# Substitutions in a minibinder against an ERCC4 domain-containing protein

The target was an ERCC4 domain-containing protein from the PVC group.

Target sequence: MPLQIIIDTREQTPWGFPDDEVTAVRGTLSAGDYALAGDDKFAIERKSLDDFLGTISTGWERFNRELDRMDEAGHIAKVMIIEADFIECCFQEKDGKLISPQHNHPGIKPSFVVARIADLTLRGVSVLFANNHILASGMAITIFRHRQRQLEIEKAINQNERNSNDNGGSPLCGETEA

Starting binder: MKLLEKLSPSELKQLRIEVKKVFDAADESGEGLTYEDLEEAANIVKKFFPNLSMEEIKEIIFLIDLMD

Predicted starting complex, target first:
């Protein structure tokens, strides 16, 4: 069956998903940009290069509050997919010259980018560099298929536990009449 | 990283000092790294390694920044 994915209403130019892989609908997410329908414990953050640079600089405190909300909601993992290579976060080229990628974000050194990635890693965020939006969307689909499989396994375990409780019996009960 | 190993310890120290001067001046200005700052750092690297690709220049600047 196709994945059922919620695209957050604030996502202005969402990923294009293949119709035979994904049924996508718009909705409001408390955190993240994309999530499986009916899954309030996992969402994917999508970041352009400029969004990422803003997030790790001027937006850092606000983004950490979003991570706090994910923790409070019981998210099982935190995933950020960046539509750039790592090196593009540190350097850009213009007219054969090396320039800073942050014409809007002064003061970002390569070491600062690495330090922020380390901070995200230690907060349990998977920071994934996917080069471009096409590869990012493919990576997201794969992650969501694995998440769907997790949810199916959890459903099967919960059904097995409920069936055991409904039987009411404890075979370990030493109620022998000896 | 093999390119840095081709420098003597004193050459490597001088390269690191010169690149750090660029980064330290940018921090003191409060404006952060500008277009001219990174081009200056690249020109410093080219003095020690005249025929590098842009990718190699980026790698050297990156590693120098991380070493400190």
């Amino acid at each position: 069956m196709p994945l059922q994915i919620i695209i957050d209403t604030r996502e202005q130019t969402p990923w294009g998903f293949p119709d035979d892989e994904v049924t996508a609908v718009r909705g409001t997410l408390s955190a993240g940009d994309y999530a499986l329908a009916g899954d309030d414990k996992f969402a994917i953050e999508r970041k352009s290069l400029d969004d990422f640079l803003g997030t790790i600089s001027t937006g850092w405190e606000r983004f950490n509050r979003e991570l706090d909300r994910m923790d409070e909601a019981g998210h099982i993992a935190k995933v950020m997919i960046i539509e750039a290579d790592f090196i593009e976060c540190c350097f850009q080229e213009k007219d054969g010259k090396l320039i800073s990628p942050q014409h809007n974000h002064p003061g970002i050194k390569p070491s600062f980018v690495v330090a922020r990635i380390a901070d995200l890693t230690l907060r349990g965020v998977s920071v994934l560099f996917a080069n471009n939006h096409i590869l990012a969307s493919g990576m997201a689909i794969t992650i969501f298929r694995h998440r769907q499989r997790q949810l199916e396994i959890e459903k099967a375990i919960n059904q097995n536990e409920r069936n055991s409780n409904d039987n009411g019996g404890s075979p370990l009960c030493g109620e022998t009449e000896a | 990283m093999k390119l840095l190993e081709k420098l003597s310890p004193s050459e490597l120290k001088q390269l690191r000092i010169e690149v750090k001067k660029v980064f330290d001046a940018a921090d003191e200005s409060g404006e952060g790294l500008t277009y001219e700052d990174l081009e200056e750092a690249a020109n410093i690297v080219k003095k020690f390694f005249p025929n590098l690709s842009m990718e190699e220049i980026k790698e050297i600047i990156f590693l120098i920044d991380l070493m400190d």

All structures and binding changes described here were predicted by computation, not observed in experiments.

## 1. K58M

Binder Lys58, in helix 4, lay against target Ile87, Phe91 and Leu98 and formed a salt bridge with Glu93. With methionine there, predicted binding was weaker, and the starting design remained the parent. The mutant could not be placed reliably on the target, perhaps because the salt bridge had helped anchor it.

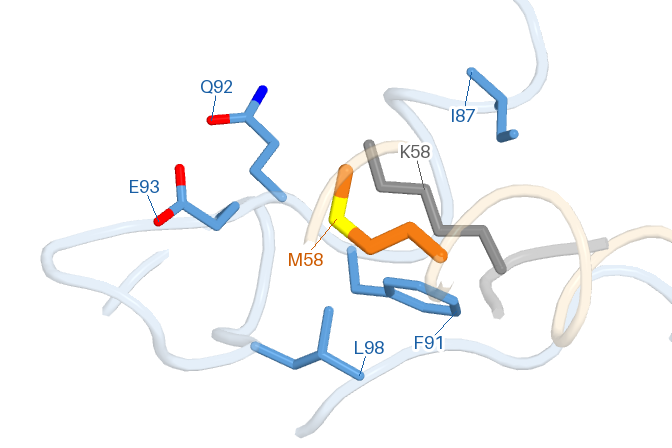
K58M beside target Ile87, Phe91, Glu93 and Leu98, with the old side chain gray, the new one orange and target residues blue. Here and below, any dashes link polar atoms that lie close in one sampled model; the text goes by what most predictions agree on, which may be fewer bonds.

## 2. I57L, K58M, F62I

K58M returned with two helix 4 neighbors: binder Ile57 had grazed target Leu98, and binder Phe62 had covered target Phe86, Cys90, Phe91, Pro110 and Val114. This mutant ranked higher and became the parent.

Binder Met58 lay along target Ile87, Phe91, Gln92, Glu93 and Leu98, while binder Ile62 met target Ile87, Cys90, Phe91 and Pro110. Binder Leu57 made no lasting contact. A smaller residue at 62 may have let methionine settle onto this largely nonpolar patch, although neither companion substitution was tested alone.

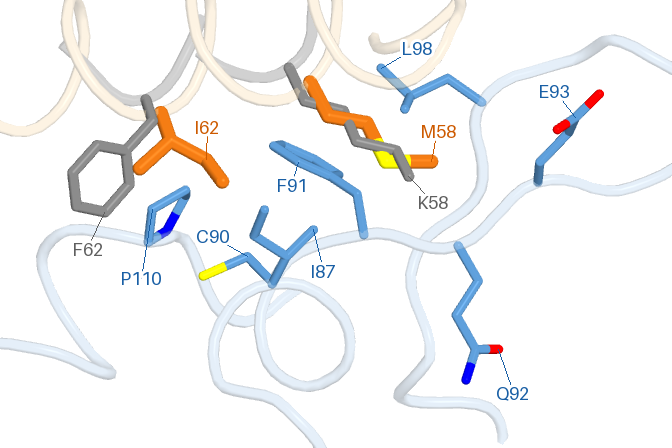
K58M and F62I among target Ile87, Cys90, Phe91, Glu93, Leu98 and Pro110.

## 3. A41L

Binder Ala41, in helix 3, had no consistent contact with the target. Leucine made a better predicted binder and was kept. It made no lasting contact either, but binder Phe23, Asp27 and Leu33 gained contacts with target Pro110, Lys109 and Gly107, respectively. The larger side chain may have adjusted the binder's internal packing.

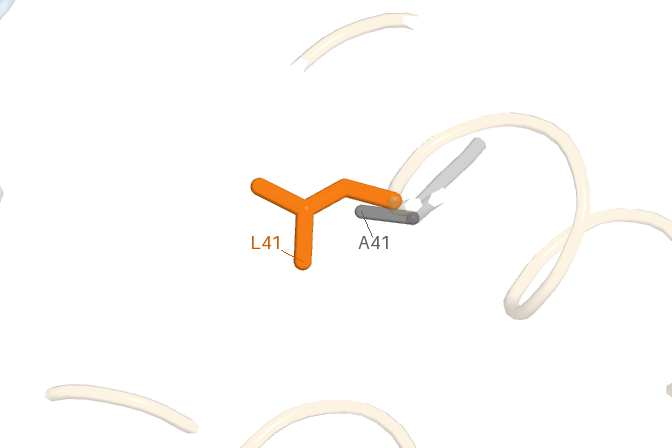
A41L, with no target residue near enough to draw.

## 4. F23S, L38Q, M58R

Three hydrophobic binder residues became polar. Phe23 had touched target Lys109 and Pro110, Leu38 had rested on target Phe91 and Leu98 through Ser100, and Met58 had covered the patch around target Phe91. Predicted binding was far weaker, and the mutant was discarded. No dependable binding arrangement emerged, possibly because so much nonpolar contact was removed at once.

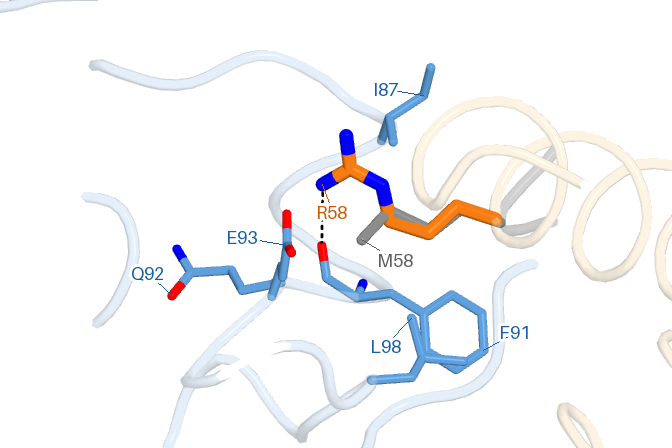
M58R near target Ile87, Phe91, Glu93 and Leu98.

## 5. L33P, L38I

Binder Leu33, in a loop, touched target Gly107 and Lys109 and shared a backbone hydrogen bond with Gly107. Binder Leu38 lay on target Phe91 and Leu98 through Ser100. The mutant ranked lower, leaving the parent in place.

Both new residues touched the same partners, but the hydrogen bond was gone. Proline lacks a backbone NH and restricts loop shape, which could explain this, though the branching of isoleucine may also have mattered.

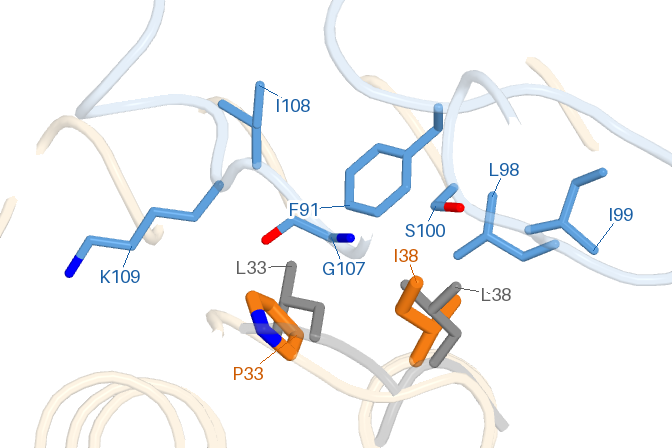
L38I and L33P beside target Phe91, Leu98, Ser100, Gly107 and Lys109.

## 6. L52V, E55R

Neither binder Leu52, in a loop, nor binder Glu55, in helix 4, engaged the target consistently. Predicted binding was stronger, and both substitutions were carried forward.

Binder Arg55 formed a salt bridge with target Asp85 and leaned on Ile87, while binder Leu57 now reached target Leu98. Binder Val52 stayed out of contact. Reversing the charge near an acidic target residue was the likelier cause, although it was not isolated.

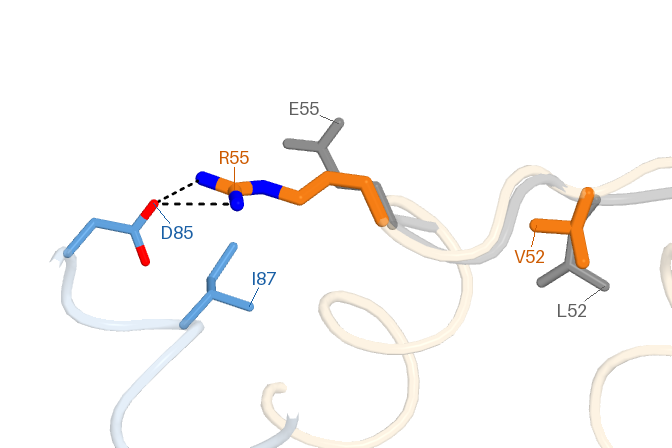
E55R and L52V with target Asp85 and Ile87.

## 7. L38H

Binder Leu38, in helix 3, sat against target Phe91, Leu98, Ile99 and Ser100. The histidine mutant was a better predicted binder and became the parent.

Histidine kept those contacts and added a hydrogen bond to the backbone of target Ser100. Binder Leu41 also reached target Phe91, and binder Ala42 met target Leu98. A ring that can both pack and hydrogen bond probably suited this spot, where nonpolar side chains adjoin accessible backbone.

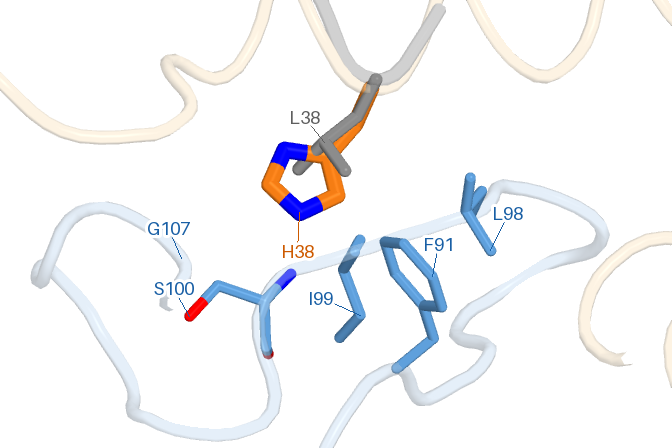
L38H beside target Phe91, Leu98, Ile99 and Ser100.

## 8. P9E

Binder Pro9, in helix 2, made no sustained target contact. With glutamate, predicted binding was essentially unchanged, and the parent was retained. The new residue also stayed off the interface, which probably explained the indifference.

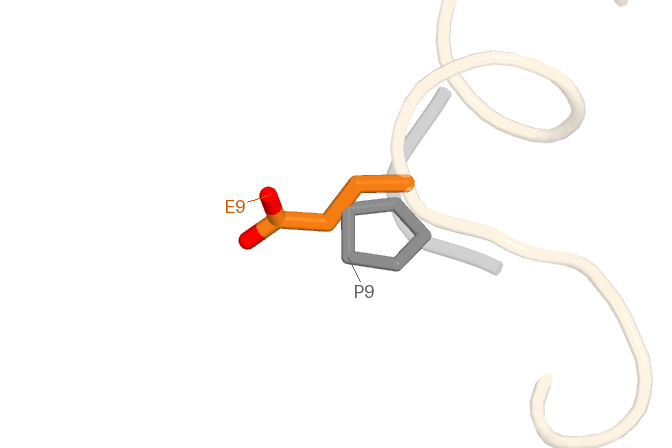
P9E, with no target residue within drawing range.

## 9. E31K, M58Q

Binder Glu31, in a loop, brushed target Pro106, while binder Met58 spanned target Ile87, Phe91, Gln92, Glu93 and Leu98. The mutant ranked far lower and was dropped.

Binder Lys31 made no lasting contact. Binder Gln58 hydrogen bonded to the backbone of target Gln92 but lost Glu93. Burying a polar amide among hydrophobic side chains may have cost more than the bond repaid, though E31K could have contributed.

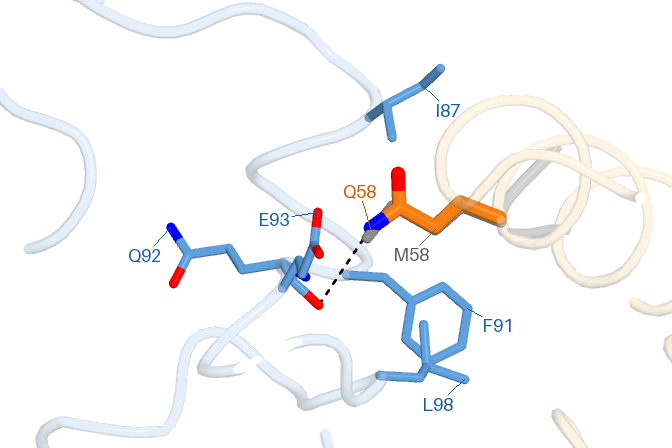
M58Q among target Ile87, Phe91, Gln92, Glu93 and Leu98.

## 10. L57H, E59R

In helix 4, binder Leu57 touched target Leu98 and binder Glu59 touched target Ile87. Predicted binding was weaker, so neither substitution was kept. Binder Arg59 still reached target Ile87, but binder His57 lost target Leu98. Histidine may have fitted this nonpolar position poorly, although the pair was not separated.

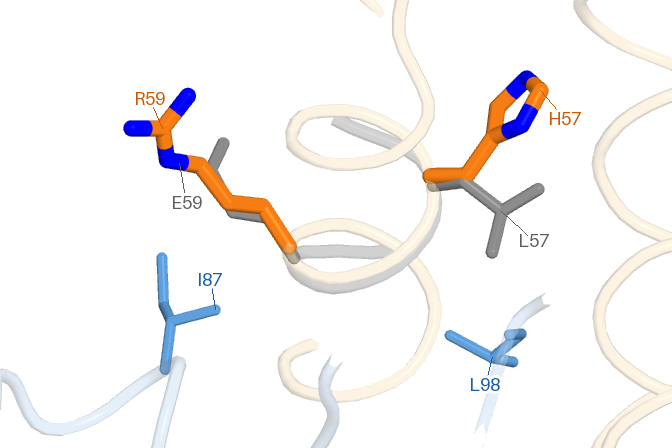
E59R and L57H near target Ile87 and Leu98.

## 11. L33T, M58V, I61M

Binder Leu33 held target Gly107 through the backbone, and binder Met58 and Ile61 both pressed against target Phe91. This was a much poorer predicted binder, and the parent stood. Its position on the target was too uncertain to assign contacts. Valine may have been too short to replace methionine, but any of the substitutions could have been responsible.

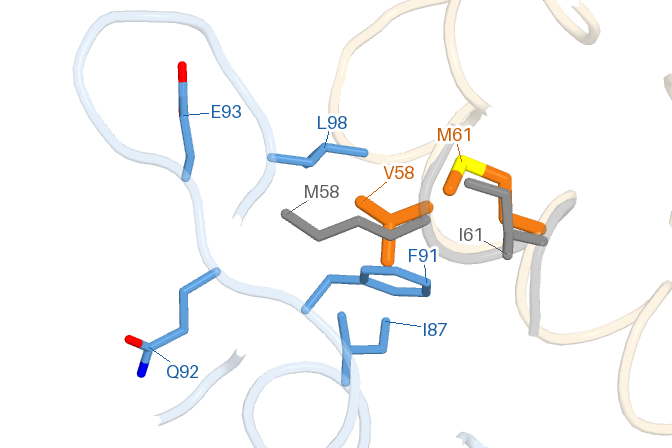
M58V and I61M beside target Ile87, Phe91, Glu93 and Leu98.

## 12. G32A, Y35L, M54F

Binder Gly32 skimmed target Pro106 and Gly107, binder Tyr35 hydrogen bonded to target Lys97, and binder Met54 lay on target Glu93, Lys97 and Leu98. The mutant ranked far lower and was set aside.

Binder Ala32 rested on target Pro106, and binder Phe54 added target Gly96, but binder Leu35 lost contact. The missing hydrogen bond, a stiffer loop or crowding by the new ring could each have outweighed the added contact.

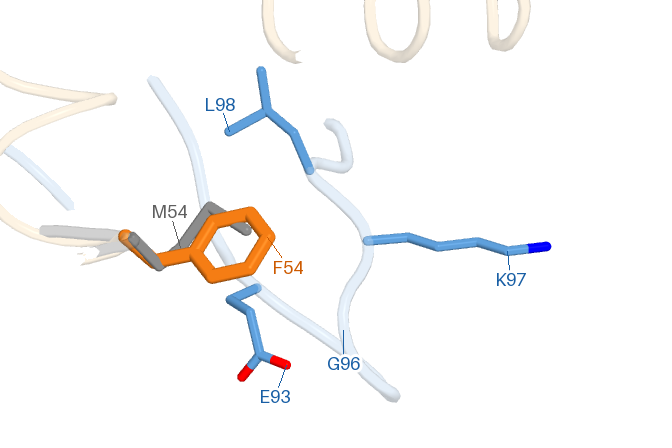
M54F beside target Glu93, Gly96, Lys97 and Leu98.

## 13. L3I, E36D, K46R

Binder Leu3 and Glu36 had no regular target partners, and binder Lys46 only grazed target Gly96. The mutant ranked about level with the parent, which was retained. These conservative substitutions left their own contacts unchanged, and binder Ala42 slipped off target Leu98 at no evident cost.

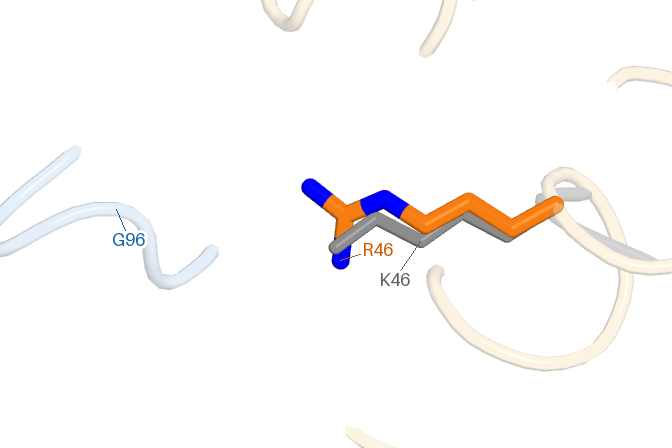
K46R near target Gly96.

## 14. L33Q, M54S, M58V

Binder Leu33 met target Gly107, while binder Met54 and Met58 both covered target Glu93 and Leu98. Predicted binding was much weaker, and the mutant was rejected. No trustworthy complex was obtained. Shortening both methionines plausibly left too little to cover target Leu98, though individual effects were unresolved.

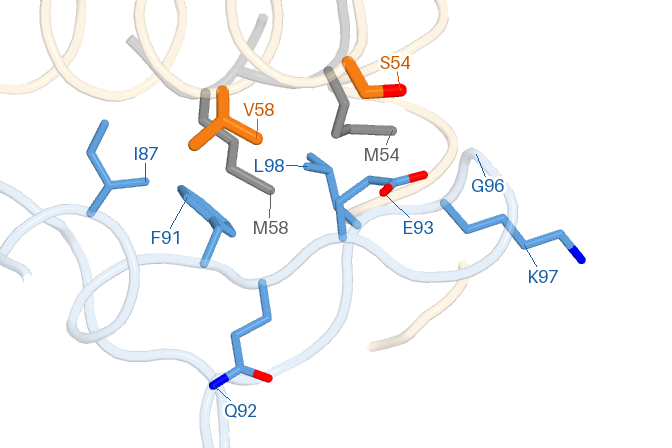
M58V and M54S near target Phe91, Glu93, Lys97 and Leu98.

## 15. L33M, E59T, L66N

Binder Leu33 bonded to the backbone of target Gly107, binder Glu59 touched target Ile87, and binder Leu66 lay on target Ser111 and Val114. The result was a poorer predicted binder and was not kept.

Binder Met33 preserved the hydrogen bond, but binder Thr59 only just reached target Ile87, and binder Asn66 set a polar group against target Val114. Either of the last two changes might have weakened hydrophobic packing.

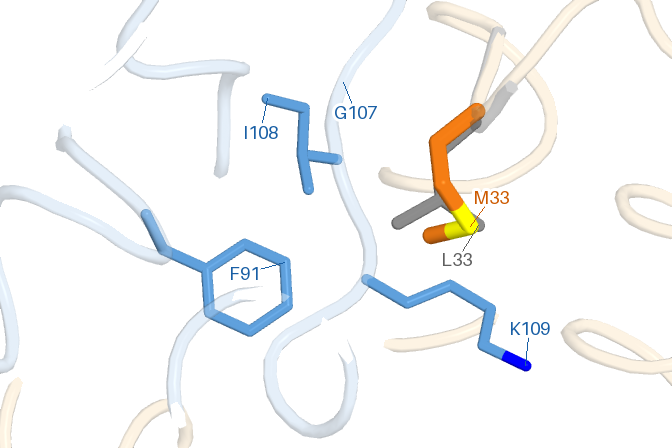
L33M near target Phe91, Gly107, Ile108 and Lys109.

## 16. L12F, I61L

Binder Leu12 made no persistent target contact, whereas binder Ile61 touched target Phe91. Predicted binding was about the same, and the parent stayed. Binder Phe12 remained out of contact, and binder Leu61 kept target Phe91. Binder Asp65 gained a salt bridge with target Lys109 while binder Leu41 left target Phe91, changes that may have balanced.

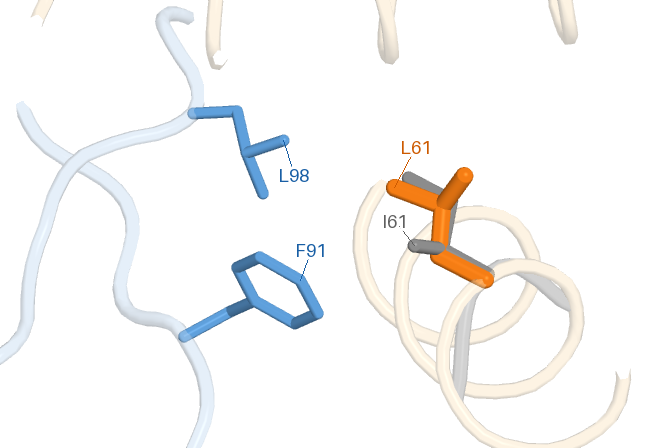
I61L beside target Phe91 and Leu98.

## 17. D37S, I61L

The substitution of binder Ile61, against target Phe91, was repeated alongside one at binder Asp37, a helix 3 residue without a consistent target partner. The mutant ranked lower and was dropped. Binder Ser37 made no lasting contact, and the shifts at binder Asp65 and Leu41 recurred. Since I61L had been tolerated with L12F, suspicion fell on D37S.

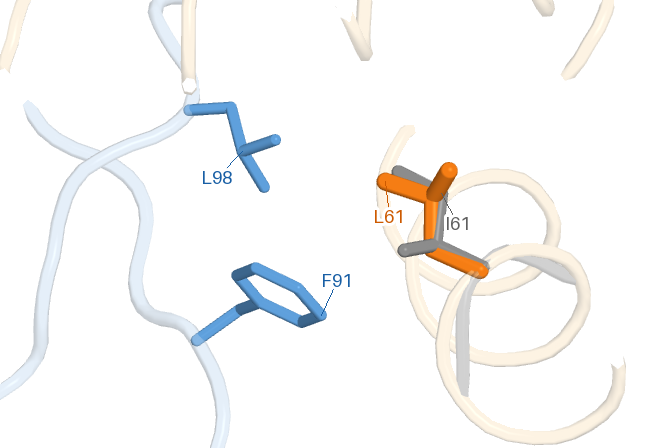
I61L next to target Phe91 and Leu98.

## 18. D37S

Binder Asp37, which had no regular target contact, was now replaced alone. Predicted binding was weaker, and the parent was kept.

Binder Leu41 lost target Phe91 and binder Ala42 lost target Leu98, but each loss had been tolerated before, so the contacts did not settle the cause. Aspartate may have supported the binder's own structure or its charge balance.

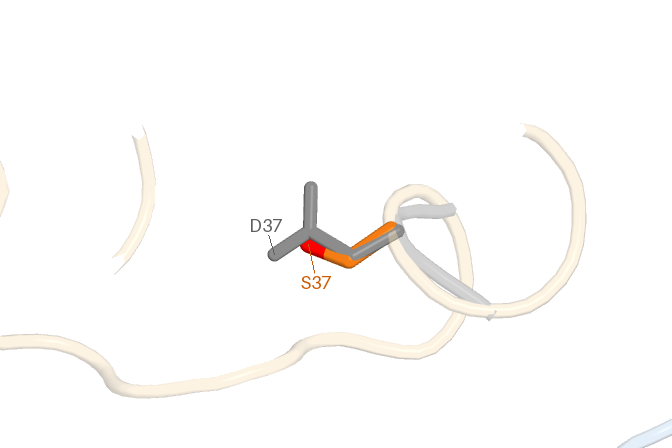
D37S, with no target residue close enough to show.

## The best design and what the target favors

The best design was mutant 7, carrying L38H, A41L, L52V, E55R, I57L, K58M and F62I. It ranked far higher than the starting design, and its interface was predicted with confidence.

Final binder: MKLLEKLSPSELKQLRIEVKKVFDAADESGEGLTYEDHEELANIVKKFFPNVSMRELMEIIILIDLMD

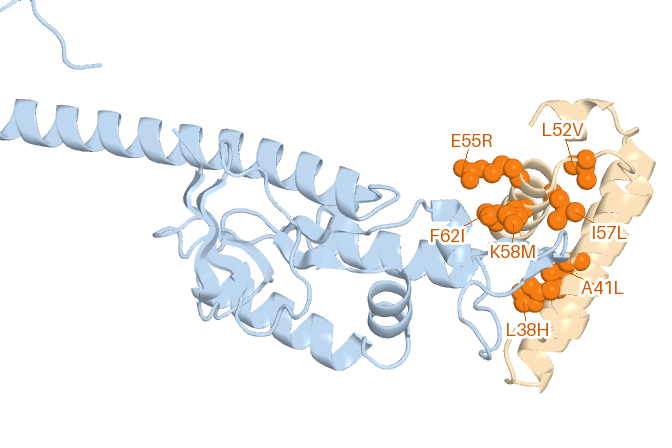
The final complex, with the target pale blue, the binder pale orange and side chains that differ from the start shown as orange spheres.

The predictions favored hydrophobic coverage of target Ile87, Phe91 and Leu98, supplied by binder Leu41, Met54, Leu57, Met58, Ile61 and Ile62. Methionine suited position 58 in the company of I57L and F62I, though not alone, and position 61 appeared to accept leucine as well as isoleucine. Binder Leu66 extended the nonpolar contact to target Val114.

Around this core, the favored design placed polar groups beside specific target partners: binder His38 at the Ser100 backbone, Arg55 at Asp85, Tyr35 at Lys97, Asp27 at Lys109 and Asp65 at Ser111. The backbone of binder Leu33 bonded to target Gly107.

The predictions argued against serine in place of binder Asp37, even though that position lay outside the interface. Less certainly, because these substitutions came in groups, they disfavored valine, glutamine or arginine at binder position 58, proline at 33, loss of the tyrosine at 35, and polar residues at 54, 57 or 66.